The target was a clostridial homolog of stage 0 sporulation protein A, possibly a single domain of it. The site lay across helices and nearby loops, mixing acidic, basic and hydrophobic side chains. The binder was a nanobody, numbered here sequentially along its chain.

Target sequence: MYRIAVCDDEKIVREEVGKLIQEWNSEAEIRTFSCGEDLLEDYQSYDAVFLDIDMQGMNGIEAGKAIRRVDRDVKIVYLTAYRDYVAGAFGVHAFQYLLKPVNKKEIINVLEEIFRYRKKPDEKIILDFHTVDGIACLPVESIYFFEYENRRIRIVTQKEEYYMVERIGNVAKRMKDFGFSMPHQSFSINMLHVKNVKGQHIYLDNGMEIPLSQKKQKIWKQELTAWLSARLEKSLGGEK

Starting nanobody: EVQLVESGGGLVQAGGSLRLSCVASGIDFKYSVLAWYRQPPGNERDWVATILGKYADYADSVKGRFTVSRDNAKNTLYLQMNSLEPEDTATYYCWDYLSNIWGQGTLVTVSS

The predicted pose of the binder on its target:
Amino acid sequence: MYRIAVCDDEKIVREEVGKLIQEWNSEAEIRTFSCGEDLLEDYQSYDAVFLDIDMQGMNGIEAGKAIRRVDRDVKIVYLTAYRDYVAGAFGVHAFQYLLKPVNKKEIINVLEEIFRYRKKPDEKIILDFHTVDGIACLPVESIYFFEYENRRIRIVTQKEEYYMVERIGNVAKRMKDFGFSMPHQSFSINMLHVKNVKGQHIYLDNGMEIPLSQKKQKIWKQELTAWLSARLEKSLGGEK
Amino acid sequence: EVQLVESGGGLVQAGGSLRLSCVASGIDFKYSVLAWYRQPPGNERDWVATILGKYADYADSVKGRFTVSRDNAKNTLYLQMNSLEPEDTATYYCWDYLSNIWGQGTLVTVSS
């Protein structure tokens, strides 16, 4: 179940955005607020916050900065009347800025991007793999990478390793829809677990290092950039 | 005028517990971002915990041992400290983000 806040001093905007979120996912829990102060007083663990910039009293930029002092993970989507309002957002890692009046396509696109690679709060994506020791049912988020090794595929997870007889290309094709990519002909890695990239090496958040082949650098970096863009968006002035 | 006043510090044996209080005046307490910091003797001030509404975050060194909470009716921020270690010895400060005001601090000494 997704938890989403909508904060805007205009009732019609709160109702329209709330309606579109419900149409997108009827199980989403939506809370609405008419001012920034009320949002902050009742602040809790939200997956996303749609936040009007131009409000009386505490404006949306101030509210967003306060939220970021304690919650760095929530996706903040600002609602703004003007393209150039971004200058006041220093210190806020906003997911995206939407121009008012917001439309259905924009709201749905933003929601799809926010949740494209996220597990639901009460739901995990679990896939089965035919390993040499039987069927393994693995949460996708627990998988760091698949490696071609000694005529088998090594599956490295948070808890243990598995082996299966399969072609790395088939694994990569299947796992592409789940945020995996191939930085090297022998590896399909979970982009969720990439910590940084230095030279020809990729460092995962479990401390492991994956090679980035010279041949794959352009294609893989394009894939990583596309995936990062889905998780982090800036306003139309974002190149500045 | 904004004031933050900490209390509840003292001397405690390792493994013991203390509860610190921070009474605030002159701020919009209910929607403030409030935090606890600590300054060990001879060292820099370190972040301990932050709370906004019902959401709290903690430094790794205190997770599971310390709990931050607030009482909006009393304009009071609390820090419950359990399983205290000598390394927790410090002057503890409360801080309000919106005003950028610090309290004067309360000393916690944990003996081995």

Initially, the binder's CDR1 lay mainly against target E37, L40 and E41, its CDR2 against Y43 and V70, and its CDR3 against K65, A66 and R69. All structures and binding effects were computed by a model, not measured.

## Trial 1: Y55V

The Y55V variant was predicted to bind more tightly than the starting design, and became the best design so far. In CDR2, tyrosine had touched target Y43, Q44, S45, V70 and D71. Valine kept Y43, Q44 and V70, suggesting that a compact hydrophobic group was enough here.

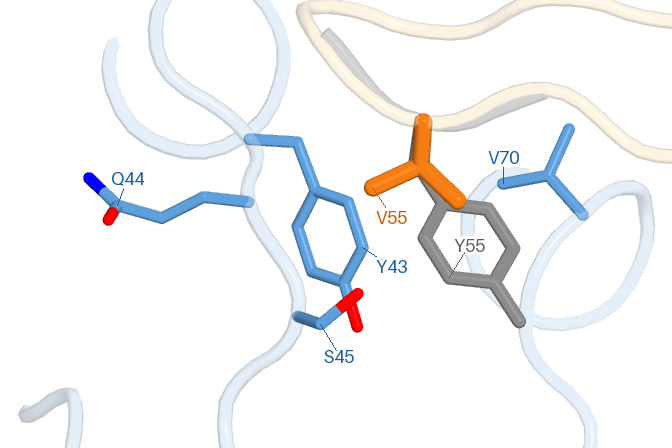
Y55V near target Y43, Q44, S45 and V70, with the old binder laid onto the new pose (old side chain gray, new orange, target blue). In every panel, a dashed line is a polar contact in that particular model; the text goes by what most predictions agree on, which may be fewer bonds.

## Trial 2: I51R, L52H, G53A

Once I51R, L52H and G53A were made in CDR2, the modelled grip was far looser than that of the best design so far, with no reliable pose. Binder L52 had nestled among target L40, Y43, I67 and V70, while its neighbours only grazed the surface. Polar histidine may have suited that hydrophobic patch poorly, but the replacements were not separated here.

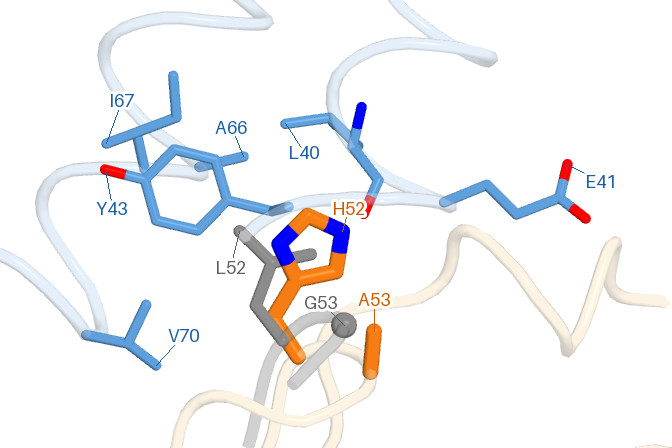
L52H and G53A, laid onto the earlier pose, near target L40, Y43, I67 and V70.

## Trial 3: K30R

With K30R, predicted binding came out stronger, and the replacement was kept. In CDR1, lysine had simply rested against target E41. Arginine added a salt bridge, probably because its broad guanidinium group met the carboxylate more readily.

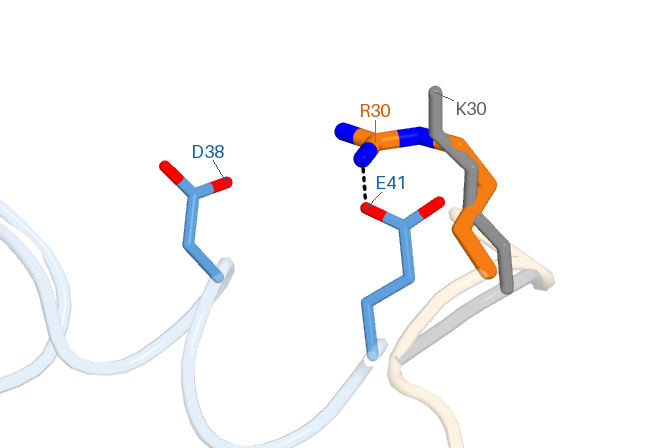
K30R near target D38 and E41.

## Trial 4: Y31I

Predicted affinity following Y31I was maintained, so the best design so far stayed unchanged. Isoleucine preserved this CDR1 position's contacts with target E37, L40 and E41 but lost M58. The aromatic ring seemed dispensable.

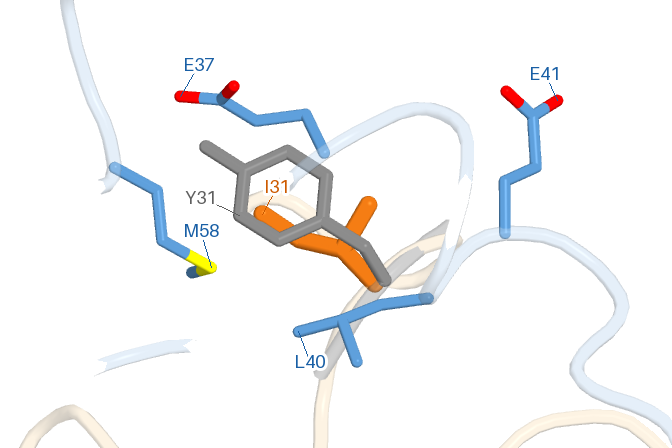
Y31I near target E37, L40, E41 and M58.

## Trial 5: Y31R

For the Y31R variant, computed affinity held steady, and it was not adopted. Arginine gave up target L40 and M58 but formed salt bridges with D38 and E41 and a hydrogen bond to the E37 backbone. Binder R30 also gained bonds to target D42. Charge pairing may only have offset the lost packing and the cost of shedding water.

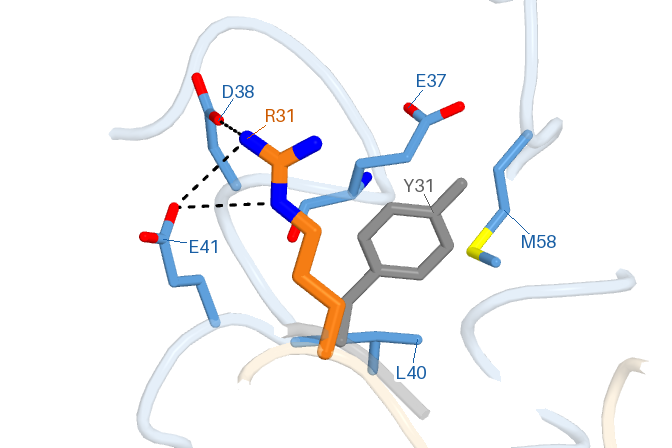
Y31R near target E37, D38, L40, E41 and M58.

## Trial 6: V55H

The V55H variant was predicted to bind less tightly than the best design so far, which kept its valine. Histidine regained target S45 and D71 and hydrogen-bonded to S45 and the V70 backbone. Like tyrosine, it touched more yet fared worse, suggesting that this position preferred a small nonpolar group to a ring.

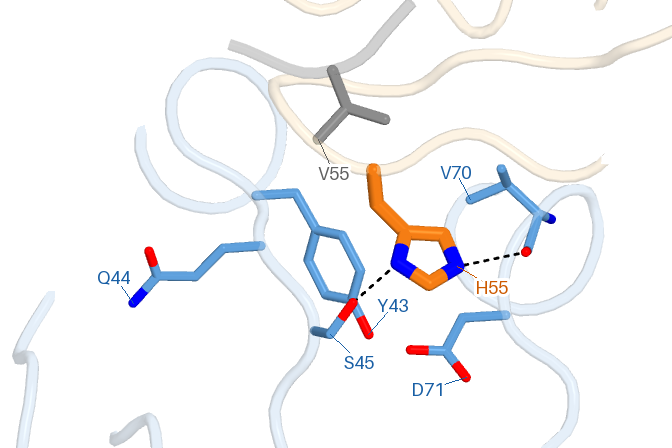
V55H near target Y43, Q44, S45, V70 and D71.

## Trial 7: L52F

Once L52F was made, the expected grip was far looser, and the model could not place the binder with confidence. Leucine stayed. Phenylalanine is also hydrophobic, so the likely problem was shape: a rigid ring may not fit among target L40, Y43, I67 and V70.

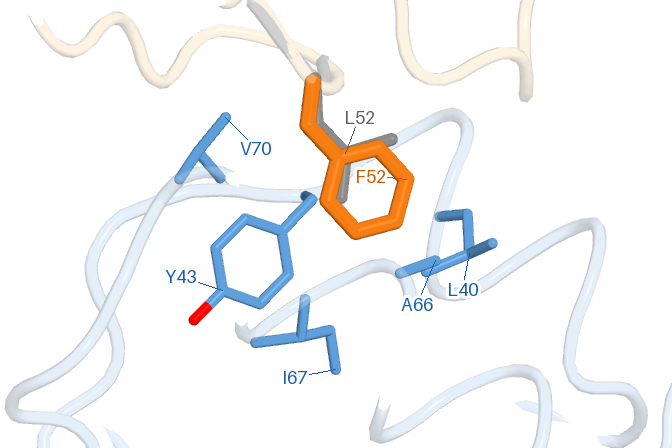
L52F, laid onto the earlier pose, near target L40, Y43, A66, I67 and V70.

## Trial 8: D57N

With D57N, predicted binding came out about equal, and the replacement was set aside. This CDR2 aspartate had only brushed target V70, whereas asparagine hydrogen-bonded to its backbone. Such a bond may gain little when water can supply the same.

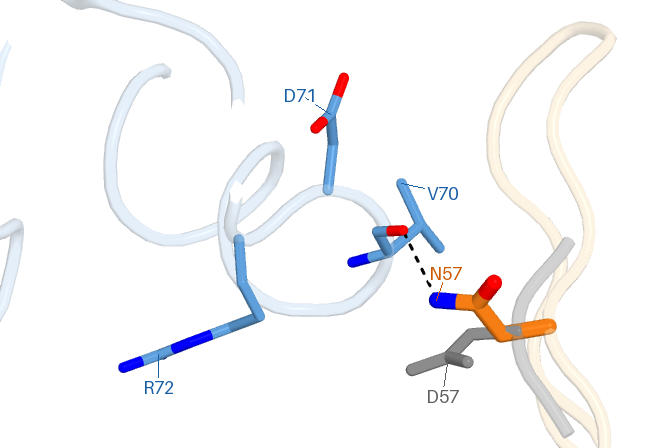
D57N near target V70, D71 and R72.

## Trial 9: G53A

Modelled affinity following G53A was maintained, and glycine was retained. The added methyl group settled against target Y43, but binder K54 lost its backbone hydrogen bond to that residue. These and smaller shifts elsewhere may have cancelled out. Alanine's tolerance here pointed toward I51R or L52H as the trouble in trial 2.

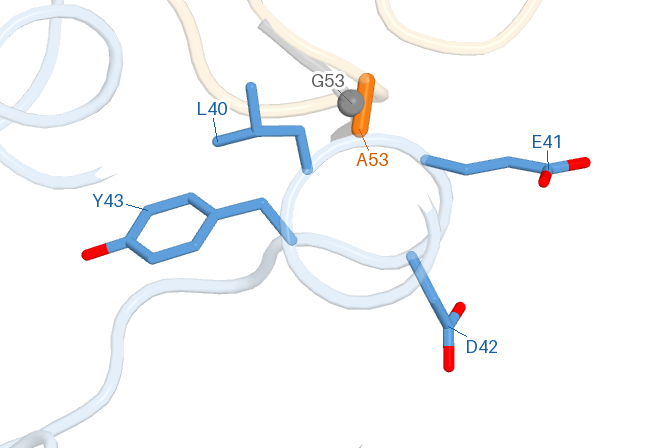
G53A near target L40, E41, D42 and Y43.

## Trial 10: Y31I, G53A, L98F

For the variant combining Y31I, G53A and L98F, predicted affinity declined sharply, and it was dropped. In CDR3, F98 extended leucine's contact with target M58 to L40 and A66. Binder I31 lost both L40 and M58, while A53 met Y43 and K54 again lost its backbone bond. Y31I and G53A had each been neutral, which implicated either L98F or the combination.

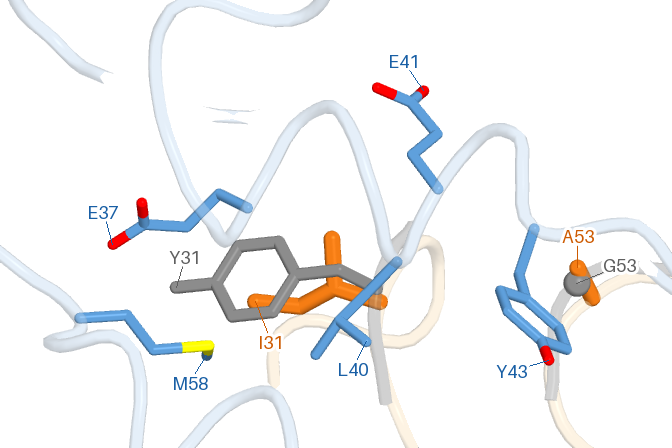
Y31I and G53A near target E37, L40, E41, Y43 and M58.

## Trial 11: Y31I, A56T, L98F

The variant with Y31I, A56T and L98F was predicted to bind less tightly than the best design so far, and was not kept. Binder F98 again reached target L40, M58 and A66, but this time I31 held on to L40. In CDR2, T56 skimmed V70, where alanine had made no lasting contact. No single replacement could be blamed from this trial.

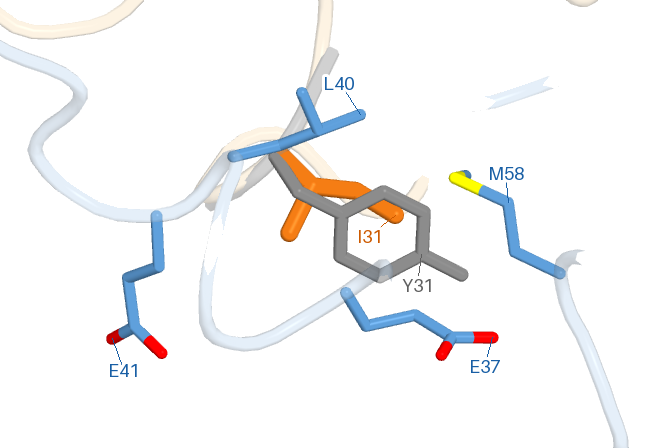
Y31I near target E37, L40, E41 and M58.

## Trial 12: A56T

Once A56T was made alone, the computed grip was looser, so alanine remained. Neither residue touched the target consistently, so contacts did not explain the loss. Branched threonine may have disturbed the CDR2 loop, and could have contributed to the previous result.

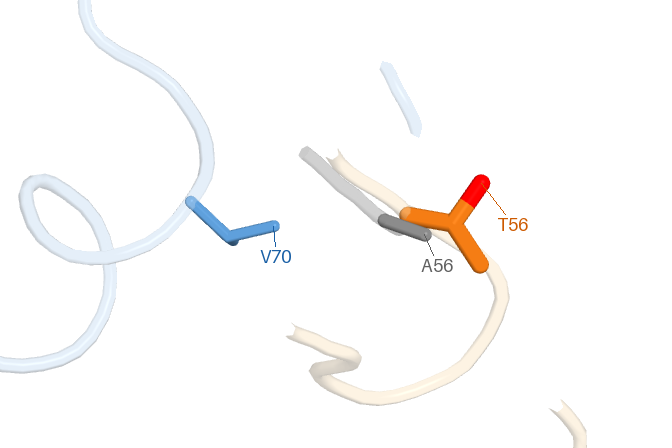
A56T near target V70.

## Trial 13: D28K, Y31I, D57A

With D28K, Y31I and D57A, predicted binding came out stronger, and all were carried forward. In CDR1, position 28 still made no lasting contact, and I31 lay against target E37, L40 and E41. Binder A57 now rested on V70. Elsewhere, binder R30 gained a salt bridge to D42 while losing packing on E41, V55 reached S45, and framework Y37 hydrogen-bonded to R69.

Removing aspartates and adding lysine may have suited the site's acidic side, and alanine may have fitted V70 better. Y31I had been neutral alone, but neither D28K nor D57A was isolated, so the gain belonged to the set.

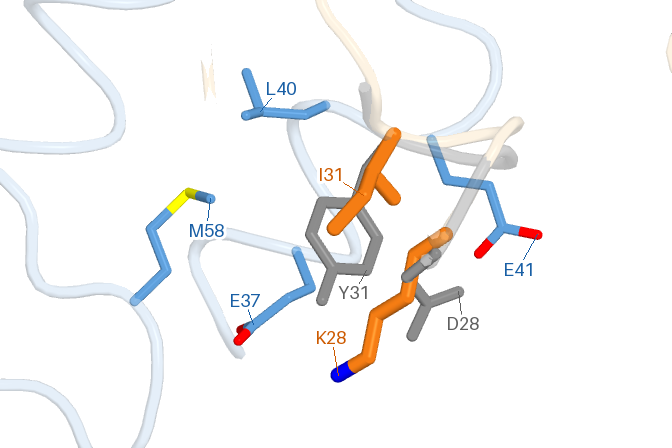
Y31I and D28K, with target E37, L40, E41 and M58.

## Trial 14: R30H, I51V, A57I

Predicted affinity following R30H, I51V and A57I decreased relative to the new best design so far, which stood. Histidine merely touched target E41, losing arginine's salt bridges to E41 and D42 and its backbone bond to D42. Framework N72 also lost a hydrogen bond to D42. Positions 51 and 57 met V70 much as before. The lost charge was a plausible cause, though untested alone.

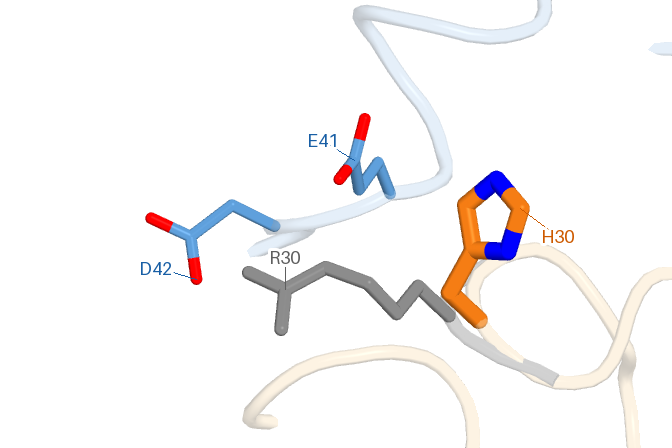
R30H near target E41 and D42.

## Trial 15: I51P

For the I51P variant, expected affinity fell steeply, no dependable pose emerged, and it was discarded. Isoleucine had scarcely touched target V70, so its role was probably structural. Proline lacks a backbone NH and restricts the chain, which may have distorted the strand presenting binder L52.

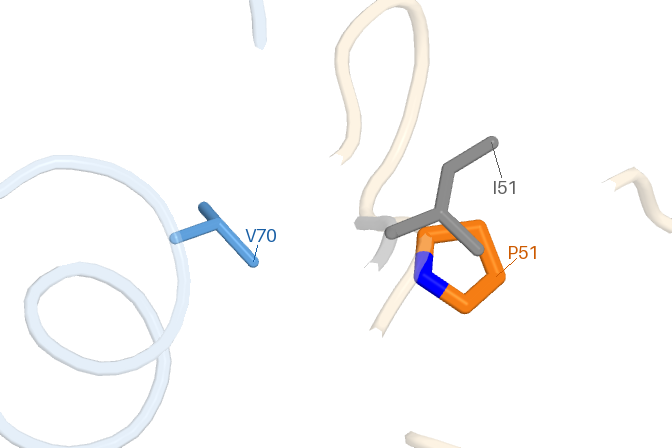
I51P, with target V70.

## Trial 16: L52T, V55T, Y97F

The variant with L52T, V55T and Y97F was predicted to bind far less tightly, had no credible pose, and was dropped. The threonines put hydroxyls where binder L52 and V55 had packed around target Y43 and V70. Y97F removed the hydroxyl from a CDR3 ring that had lain on A66 and R69. Losing L52 fitted the earlier pattern, but individual effects remained unknown.

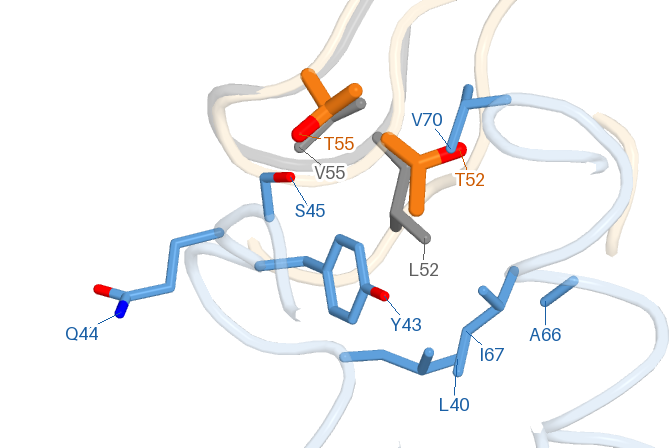
L52T and V55T, laid onto the earlier pose, near target L40, Y43, Q44, S45, I67 and V70.

## What the target wants

The best design overall came from trial 13 and carried D28K, K30R, Y31I, Y55V and D57A. It was predicted to bind far better than the start, with a confidently modelled interface.

Final nanobody: EVQLVESGGGLVQAGGSLRLSCVASGIKFRISVLAWYRQPPGNERDWVATILGKVAAYADSVKGRFTVSRDNAKNTLYLQMNSLEPEDTATYYCWDYLSNIWGQGTLVTVSS

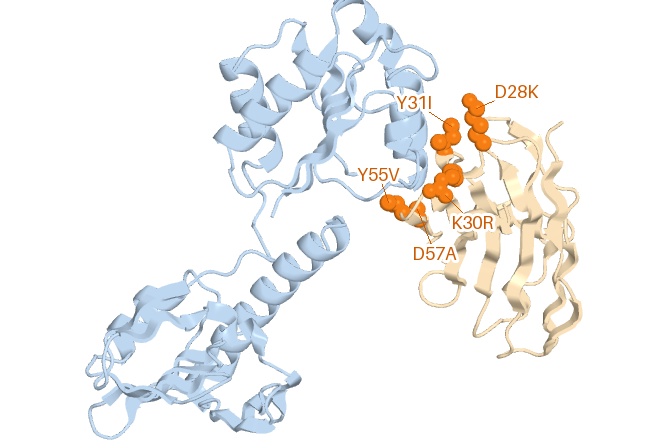
The final complex, with the target pale blue, the binder pale orange and side chains differing from the start as orange spheres.

The predictions favored a closely fitted hydrophobic centre with positive charge beside it. They favored leucine at binder position 52, among target L40, Y43, I67 and V70, compact valine at 55, and arginine at 30 facing target E41 and D42. Position 31 accepted tyrosine, isoleucine or arginine, while K28 and A57 were supported only as part of a set. Binder V33, Y37, T50, W95 and Y97 covered target A66, R69 and V70, and K54 bonded to the Y43 backbone, though none was varied alone.

The predictions argued against rings at binder positions 52 and 55, proline at 51 and threonine at 56, and less certainly against polar residues at 52, histidine at 30 and phenylalanine at 98. They favored side chains that fitted the surface over those that merely added hydrogen bonds or touched more of it.